The target was a pentatricopeptide repeat sequence from Pentapetalae: MSERSVVSWNSMISCLVQSRRDSEALRLFGEMRVQGFEPSEATVVTVLPVCTRLGAVDIGQWIHSHTDSKGLLEEVVSVGNALVDFYCISGCLELGSSIFKQIPLQKDVVSWNVMISGLAFNGKGQHGVTCLRK

The starting binder was a nanobody (VHH): DVQLQESGGGSVQAGGSLTLSCTASGLVYRIAVMGWYRQAPGKERELIATILRSGRIIYKDSVQGRFIITRDNTGDNTKSTVTLQMNRLKPEDTAVYYCNTIDEEDFTSTWGQGTRVTVSS

Modelled complex:
């Protein structure tokens, strides 16, 4: 249990998310931190979509600061993708676009799809085509 | 705990400028995120500008280029001040502006009491 404690937390949180129990998933994420367990990249990519669905902007901002401080944003494309989605859906399109431009790793298909979806969500389909050509 | 003291605000005509200030005191080393939200009449509270622990700055699209957030951690380890310089104000910037901090260890959000900004056309 102790050697796989972060994995156990991630599995429990993921189970709640898959069961559509978003508020409970966020509460469990908070308990994970209070218990002294460090969120991993897997934790972040599981929890950020929950923040997006619930409009939990403050928790999403905390995750952003955490991943920035730990270098996860610069090392893990999926973390960057999740943050782009979070900001675009939260009504912060240029924040999402700015993070998309700042992802230091080679962007993948998911990166581009998340940005295109964010632009479409905010009524910026023409802008999205222009950004992708750069 | 962190305590927030806001200052600034008021009424200006369109095109004018205002400066908001927020000083956090107490356990400031625990601040993960510090920034500004606003709530216009009949609208939900929205993120405007934020500064991360690293010093990375993020602006909402509608204020980018007009608003400037800066952080001053001078002095000792007991205070952190964030300033929002608002330039070229528009009537749609009329709102109550809230300073916000988020605790690094327990996710607790601390909010200022709100500062009213009114921009007349």
């Amino acid at each position: 249990m102790s050697e796989r404690s972060v994995v156990s937390w991630n599995s429990m949180i993921s189970c709640l998310v898959q069961s559509r129990r978003d508020s409970e998933a966020l509460r469990l994420f908070g308990e994970m931190r209070v218990q002294g367990f460090e969120p991993s990249e897997a934790t972040v990519v599981t929890v950020l979509p929950v923040c997006t669905r619930l409009g939990a902007v403050d928790i999403g901002q905390w995750i952003h600061s955490h991943t920035d401080s730990k270098g996860l944003l610069e090392e893990v494309v999926s973390v960057g993708n999740a943050l782009v989605d979070f900001y675009c859906i939260s009504g912060c399109l240029e924040l999402g676009s700015s993070i998309f431009k700042q992802i230091p790793l080679q962007k993948d298909v998911v990166s581009w799809n998340v940005m295109i979806s964010g632009l479409a969500f905010n009524g910026k389909g023409q802008h999205g085509v222009t950004c992708l050509r750069k | 705990d962190v305590q927030l003291q806001e200052s600034g605000g008021g009424s200006v005509q369109a095109g004018g400028s205002l400066t908001l200030s927020c000083t956090a005191s107490g356990l400031v080393y625990r601040i993960a995120v510090m920034g500004w939200y606003r709530q216009a009449p009949g609208k939900e509270r929205e993120l405007i500008a934020t500064i991360l622990r690293s010093g990375r700055i993020i602006y909402k699209d509608s204020v980018q280029g007009r608003f400037i957030i800066t952080r001053d951690n001078t002095g000792d380890n007991t205070k952190s001040t964030v300033t929002l310089q608002m330039n070229r104000l528009k009537p749609e910037d009329t709102a109550v502006y809230y300073c916000n901090t988020i605790d690094e260890e327990d996710f607790t959000s601390t909010w200022g009491q709100g500062t009213r900004v009114t921009v007349s056309s």

The site was mostly helical. The nanobody's CDR3 covered target F29, G30, R33 and W62, while CDR1 and CDR2 lay along the helix carrying Q61, H64, S65 and D68. The framework reached target E94 and its neighbours. Numbering is sequential along each chain, with no antibody scheme applied.

Every structure and every effect on binding here came from computation, not measurement. Each variant was made from the template, meaning the best design so far, and all mutations were in the binder.

## Variant 1: S54L/E104T

S54 in CDR2 hydrogen-bonded to target D68. E104 in CDR3 made a salt bridge with target R33 and backbone hydrogen bonds to R33 and W62. With S54L/E104T, the complex was predicted to be far less stable. No reliable pose emerged. Losing polar side-chain contacts in both loops may have been too much, but neither mutation could be blamed individually.

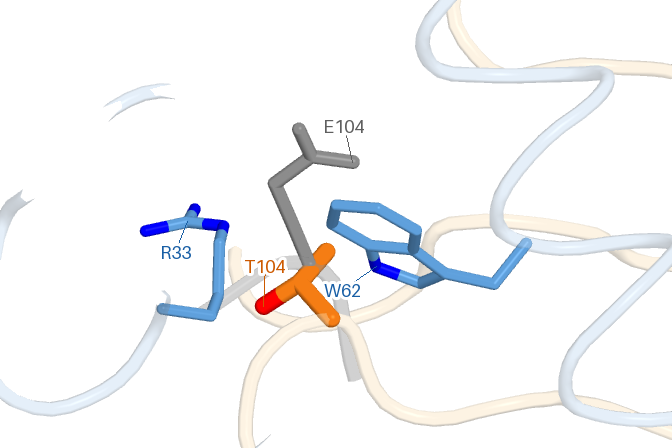
E104T beside target R33 and W62, with the old side chain gray, the new one orange and target residues blue. The close-ups each come from a single predicted structure, whose polar contacts are dashed; the description keeps to bonds found in a majority of the models.

## Variant 2: I58F

The binder was altered by I58F, at a CDR2 position resting against target L95. Its predicted grip stayed about the same, and the template was kept. The ring met target H64, I99 and Q102, and the pose shifted. Binder R56 gained a salt bridge to target E74, while binder D61 lost its hydrogen bond to the E94 backbone, so gains and losses may have cancelled.

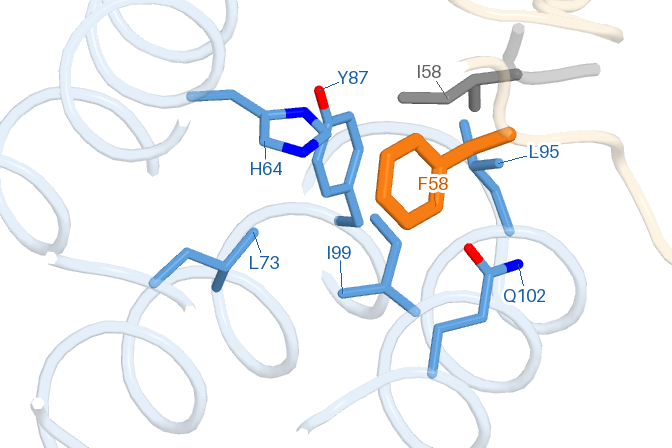
I58F among target H64, L95, I99 and Q102.

## Variant 3: A32Y

A32Y replaced a CDR1 alanine that made a backbone hydrogen bond to target S65. The computed call was far worse, and the binder could not be placed with confidence. A backbone bond requires a close approach, which probably left too little room for tyrosine.

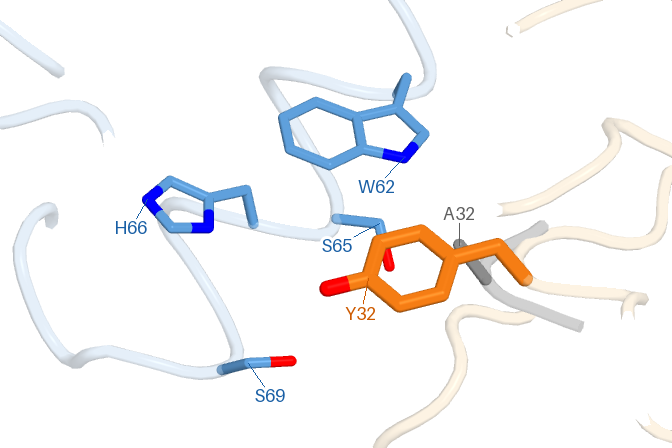
A32Y near target W62, S65, H66 and S69.

## Variant 4: T50A/S54D

In CDR2, T50 hydrogen-bonded to target Q61 and S54 to target D68. Computed against the template, T50A/S54D was strongly negative for binding. There was no dependable pose to inspect. An aspartate beside D68 would be expected to repel it, although removing the threonine hydroxyl could also have contributed.

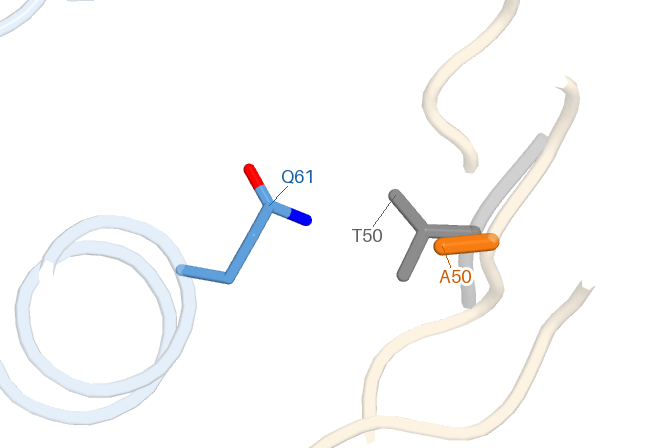
T50A beside target Q61, with the variant laid onto the template's pose.

## Variant 5: E104A

E104A removed the carboxylate that paired with target R33. The modelled complex became less stable. Alanine kept the backbone hydrogen bond to target W62 but lost both the salt bridge and the backbone bond to R33. New framework contacts with target V57 and S90 apparently did not compensate, suggesting that an acid was useful here.

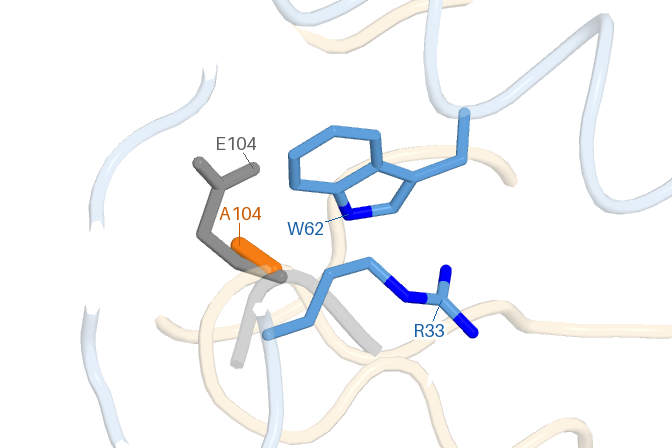
E104A next to target R33 and W62.

## Variant 6: V33H/R56Y

V33H/R56Y altered a CDR1 valine lying against target Q61 and a CDR2 arginine salt-bridged to target D68. The predicted grip loosened sharply, leaving no trustworthy pose. Either the lost charge pair or crowding by histidine near Q61 could have been responsible.

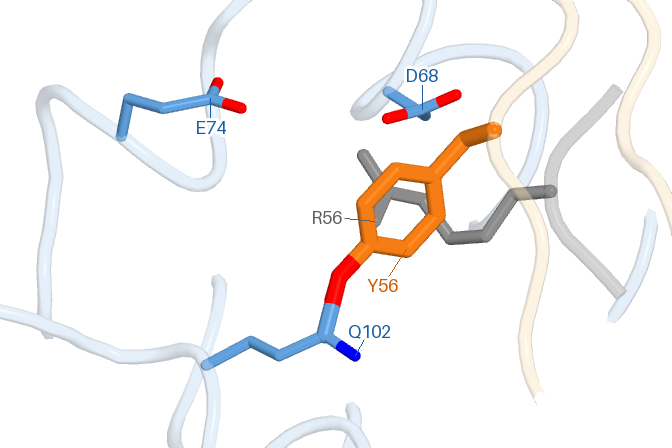
R56Y with target D68, E74 and Q102.

## Variant 7: E104D

E104D shortened the acid facing target R33 and W62 by one methylene. The prediction showed essentially no difference, so the template stayed. Aspartate preserved the salt bridge and backbone bonds and added a hydrogen bond to W62. Set beside E104A, this suggested that the charge mattered more than the reach in this background.

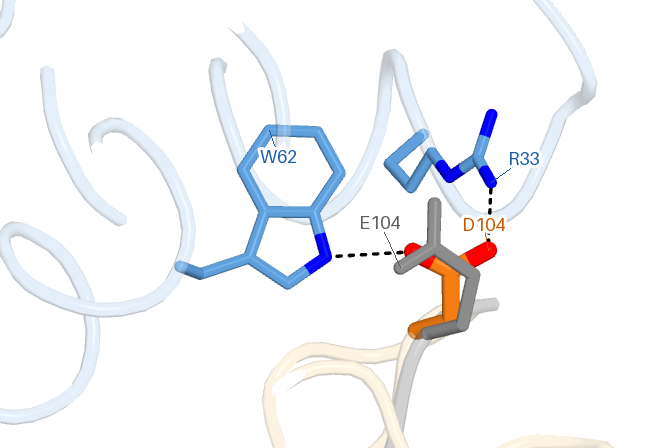
E104D beside target R33 and W62.

## Variant 8: R53H

R53 in CDR2 only grazed target S65 and S69. Compared with the template, R53H came out negative for predicted binding. Histidine kept just a faint contact with S65. Elsewhere, binder T50 and D61 lost hydrogen bonds while L47, R56 and K60 gained contacts. That mixed exchange did not clearly explain the decline.

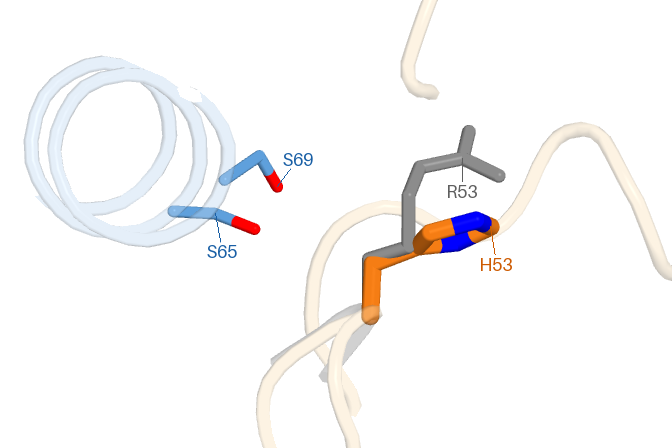
R53H near target S65 and S69.

## Variant 9: S54A/I58F

S54A/I58F removed the hydroxyl bonded to target D68 and enlarged the residue touching target L95. With both mutations, the complex was predicted to be more stable, and this became the template.

A54 merely brushed target D68 and S69, while F58 settled against H64, L95 and S98. Binder K60 gained a salt bridge to target E94, although T50 lost its bond to Q61. Since I58F alone had been neutral, the gain presumably came from S54A or from the combination. The serine's hydrogen bond was evidently dispensable, and both variants with larger residues there had fared badly, so small size may have counted for more.

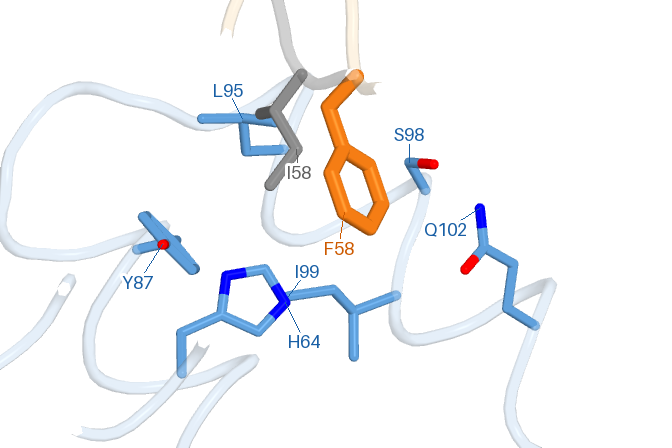
I58F among target H64, Y87, L95 and S98.

## Variant 10: E104D/E105N

E104D/E105N altered adjacent CDR3 residues. E104 was bonded to target R33 and W62, whereas E105 hardly reached R33. The predicted grip tightened, and both mutations were carried forward.

D104 retained the salt bridge and hydrogen bonds, and N105 lightly touched target R33 and V34. Binder A54 now rested on target S69, and F58 traded target H64 for E94. E104D had been neutral earlier, which pointed to E105N or to the changed background, but the asparagine's sparse contacts offered no clear mechanism.

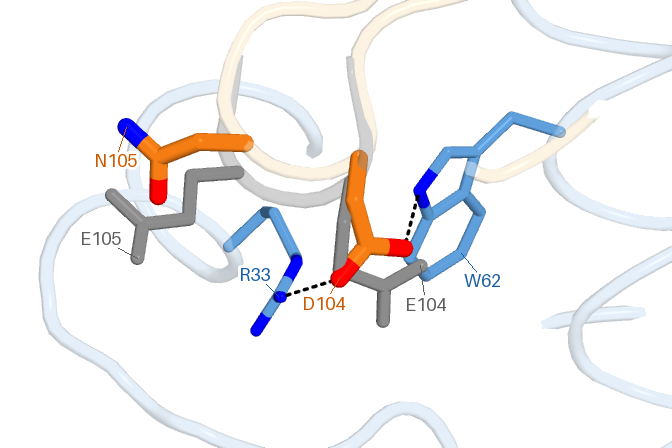
E104D/E105N with target R33 and W62.

## Variant 11: L52E

L52E replaced the CDR2 leucine nestled against target H64, S65 and D68. The computed verdict was far worse, with no convincing pose. The likely problem was a carboxylate in a snug position beside D68, where it would have to shed water and face a like charge.

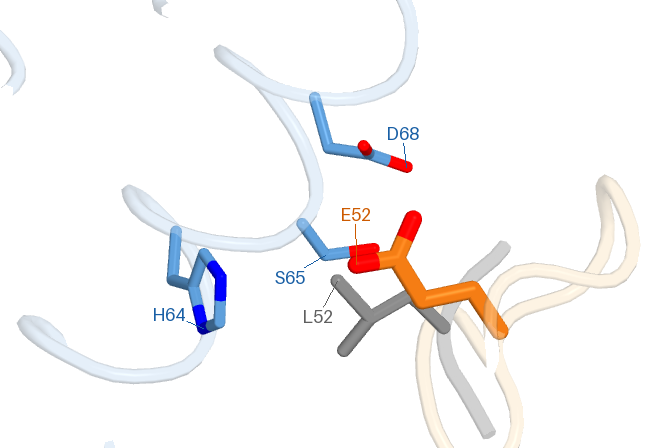
L52E laid onto the template's pose, near target H64, S65 and D68.

## Variant 12: R53F

In the current template, R53 made a backbone hydrogen bond to target S65 and a hydrogen bond to S69. Computed against it, R53F was positive for binding and became the new template.

F53 kept the backbone bond, lost the S69 bond and added no new contact, so the contacts did not explain the gain. Histidine had done worse on the starting template, which argued against assuming that any ring would serve.

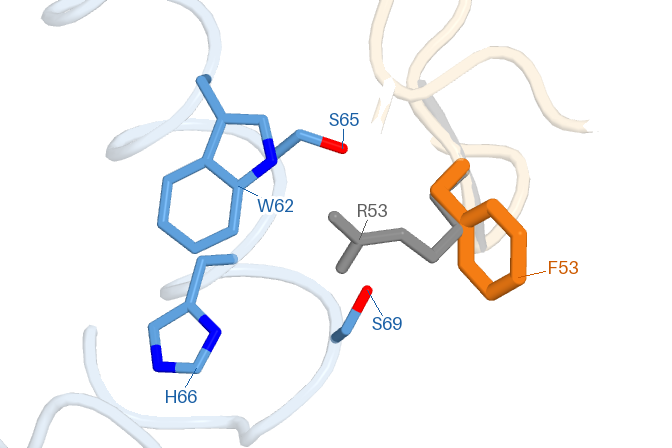
R53F near target W62, S65, H66 and S69.

## Variant 13: R56L/D103F

R56 lay against target D68, formed a salt bridge with it and hydrogen-bonded to Q102. D103 in CDR3 only skimmed target W62. Once the binder acquired R56L/D103F, the modelled complex was far less stable and had no well-defined pose. As with V33H/R56Y, losing the arginine was a plausible cause, but another mutation accompanied it each time.

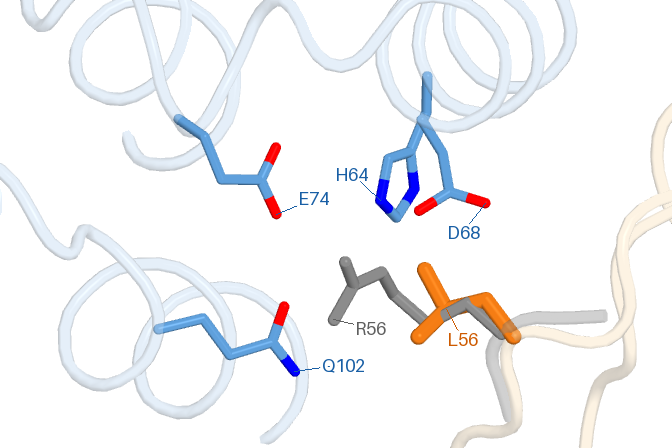
R56L laid onto the template's pose, with target H64, D68, E74 and Q102.

## Variant 14: D104E/S109T

D104E/S109T changed two CDR3 residues. At this stage D104 made backbone bonds to target R33 and W62 plus a further hydrogen bond to W62, and S109 scarcely touched target D58. The predicted grip loosened.

E104 formed a salt bridge with R33 and T109 hydrogen-bonded to D58, but the extra W62 bond disappeared, as did one between binder E44 and target T130. Those losses may have outweighed the gains, though neither mutation was tested alone here.

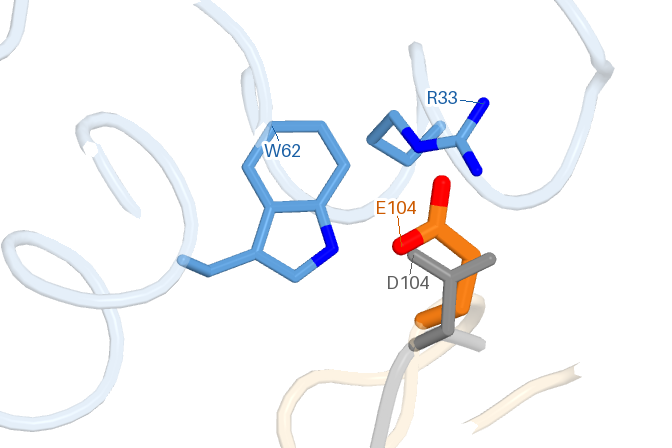
D104E beside target R33 and W62.

## Variant 15: L52Y

L52Y put an aromatic ring where leucine contacted target H64, S65 and D68. The predicted call was worse. Tyrosine hydrogen-bonded to target Q61 and H64 and still leaned on H64 and S65, but no longer on D68. Leucine probably fitted better, and the new bonds may not have repaid the cost of taking a hydroxyl out of water.

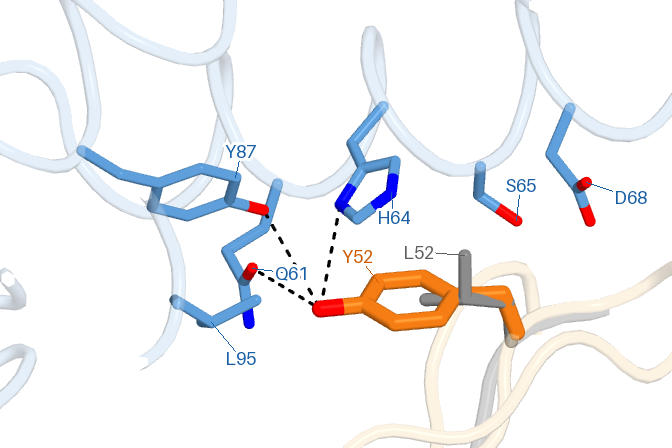
L52Y among target Q61, H64, S65 and D68.

## Variant 16: F53Y/S109N

F53 made a backbone hydrogen bond to target S65, and S109 sat at the edge of contact with target D58. Against the template, F53Y/S109N was roughly flat for computed binding and was not adopted. Y53 kept the backbone bond, while N109 both touched and hydrogen-bonded to D58. Again, a variant that gained a bond to D58 brought no net benefit.

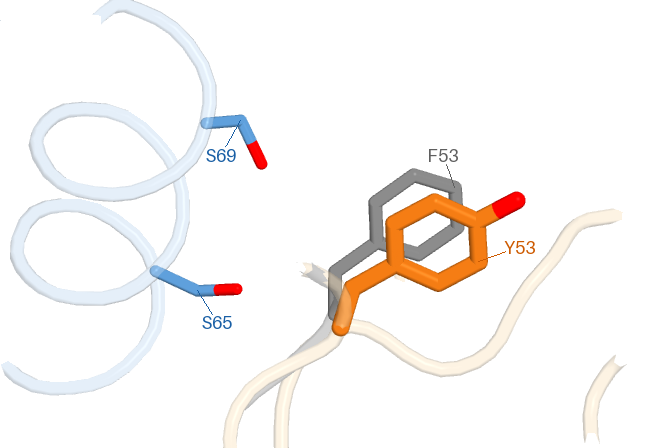
F53Y near target S65 and S69.

## Variant 17: F107W/S109F

F107 in CDR3 sat among target F29, G30, R33, I59 and W62, while S109 made only glancing contact with D58. With F107W/S109F, the complex was predicted to be far less stable, and no credible pose was found. Tryptophan may have overfilled the space that phenylalanine occupied, or the added ring at 109 may have crowded D58.

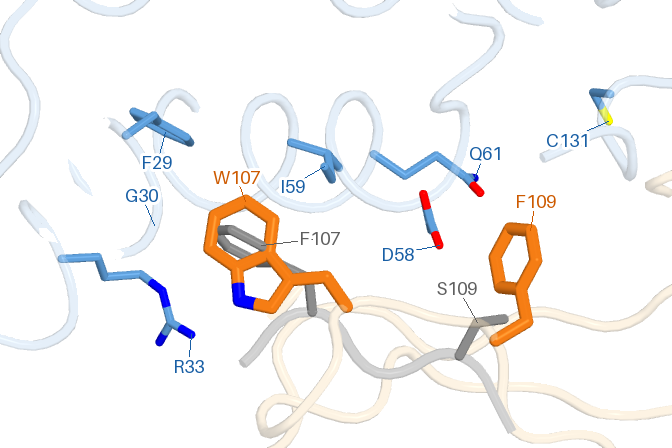
F107W/S109F with target F29, G30, R33, D58 and I59.

## Variant 18: A32P

The binder was altered by A32P, where alanine touched target W62 and made a backbone hydrogen bond to S65. Its predicted grip was essentially unchanged, and the template kept alanine. Proline preserved both contacts. Unlike tyrosine it is compact, which probably let the loop stay close to the helix.

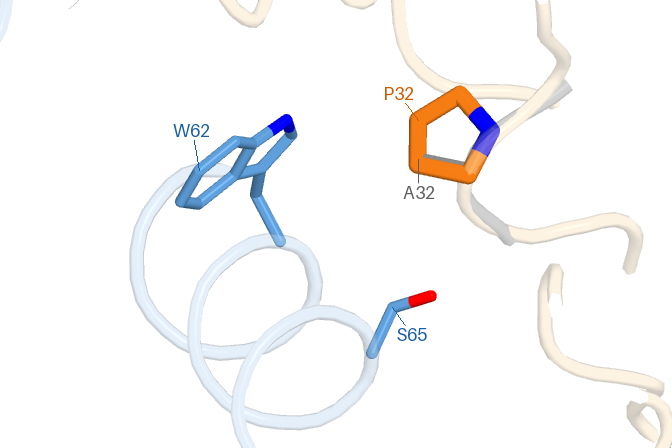
A32P beside target W62 and S65.

## The best design and what the predictions favored

The best design was variant 12, carrying R53F/S54A/I58F/E104D/E105N. It was predicted to bind far better than the starting nanobody, with a confidently modelled interface.

Its sequence was: DVQLQESGGGSVQAGGSLTLSCTASGLVYRIAVMGWYRQAPGKERELIATILFAGRIFYKDSVQGRFIITRDNTGDNTKSTVTLQMNRLKPEDTAVYYCNTIDDNDFTSTWGQGTRVTVSS

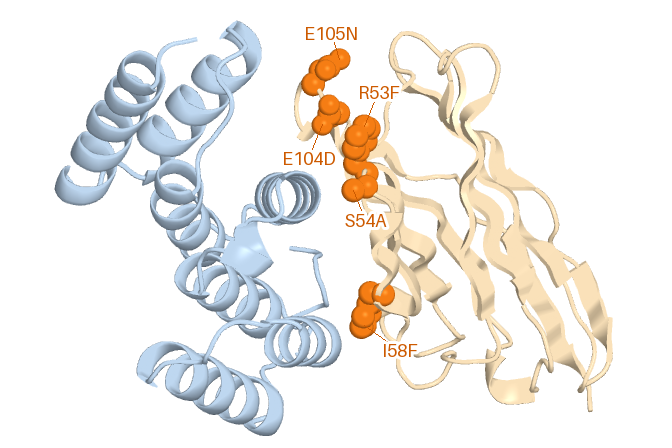
The final complex, with the target pale blue, the binder pale orange and side chains that differ from the start as orange spheres.

In CDR3, the predictions favored keeping F107 against target F29, G30, R33, I59 and W62, with I102 on D58 and Q61. Binder position 104 did best with an acid facing R33 and W62. Aspartate and glutamate were equivalent at first, and aspartate came out ahead later only in paired mutations, entering the design alongside N105.

In CDR2, they favored leucine at 52 against target H64, S65 and D68, phenylalanine or perhaps tyrosine at 53, and a small alanine at 54 together with F58 against target E94 and L95. Binder R56, paired with target D68, looked worth keeping, though it was never mutated alone. CDR1 position 32 suited a compact residue, either alanine or proline. The framework also took part, with K60 salt-bridged to target E94, and E44 and L47 reaching target T130 and C131.

The predictions disfavored an acid or tyrosine at binder position 52, tyrosine at 32, histidine at 53 and alanine at 104. Paired mutations also cautioned against leucine or aspartate at 54 and extra bulk at 107 and 109. Overall, close fit and complementary charge appeared to be better guides to predicted binding than added hydrogen bonds.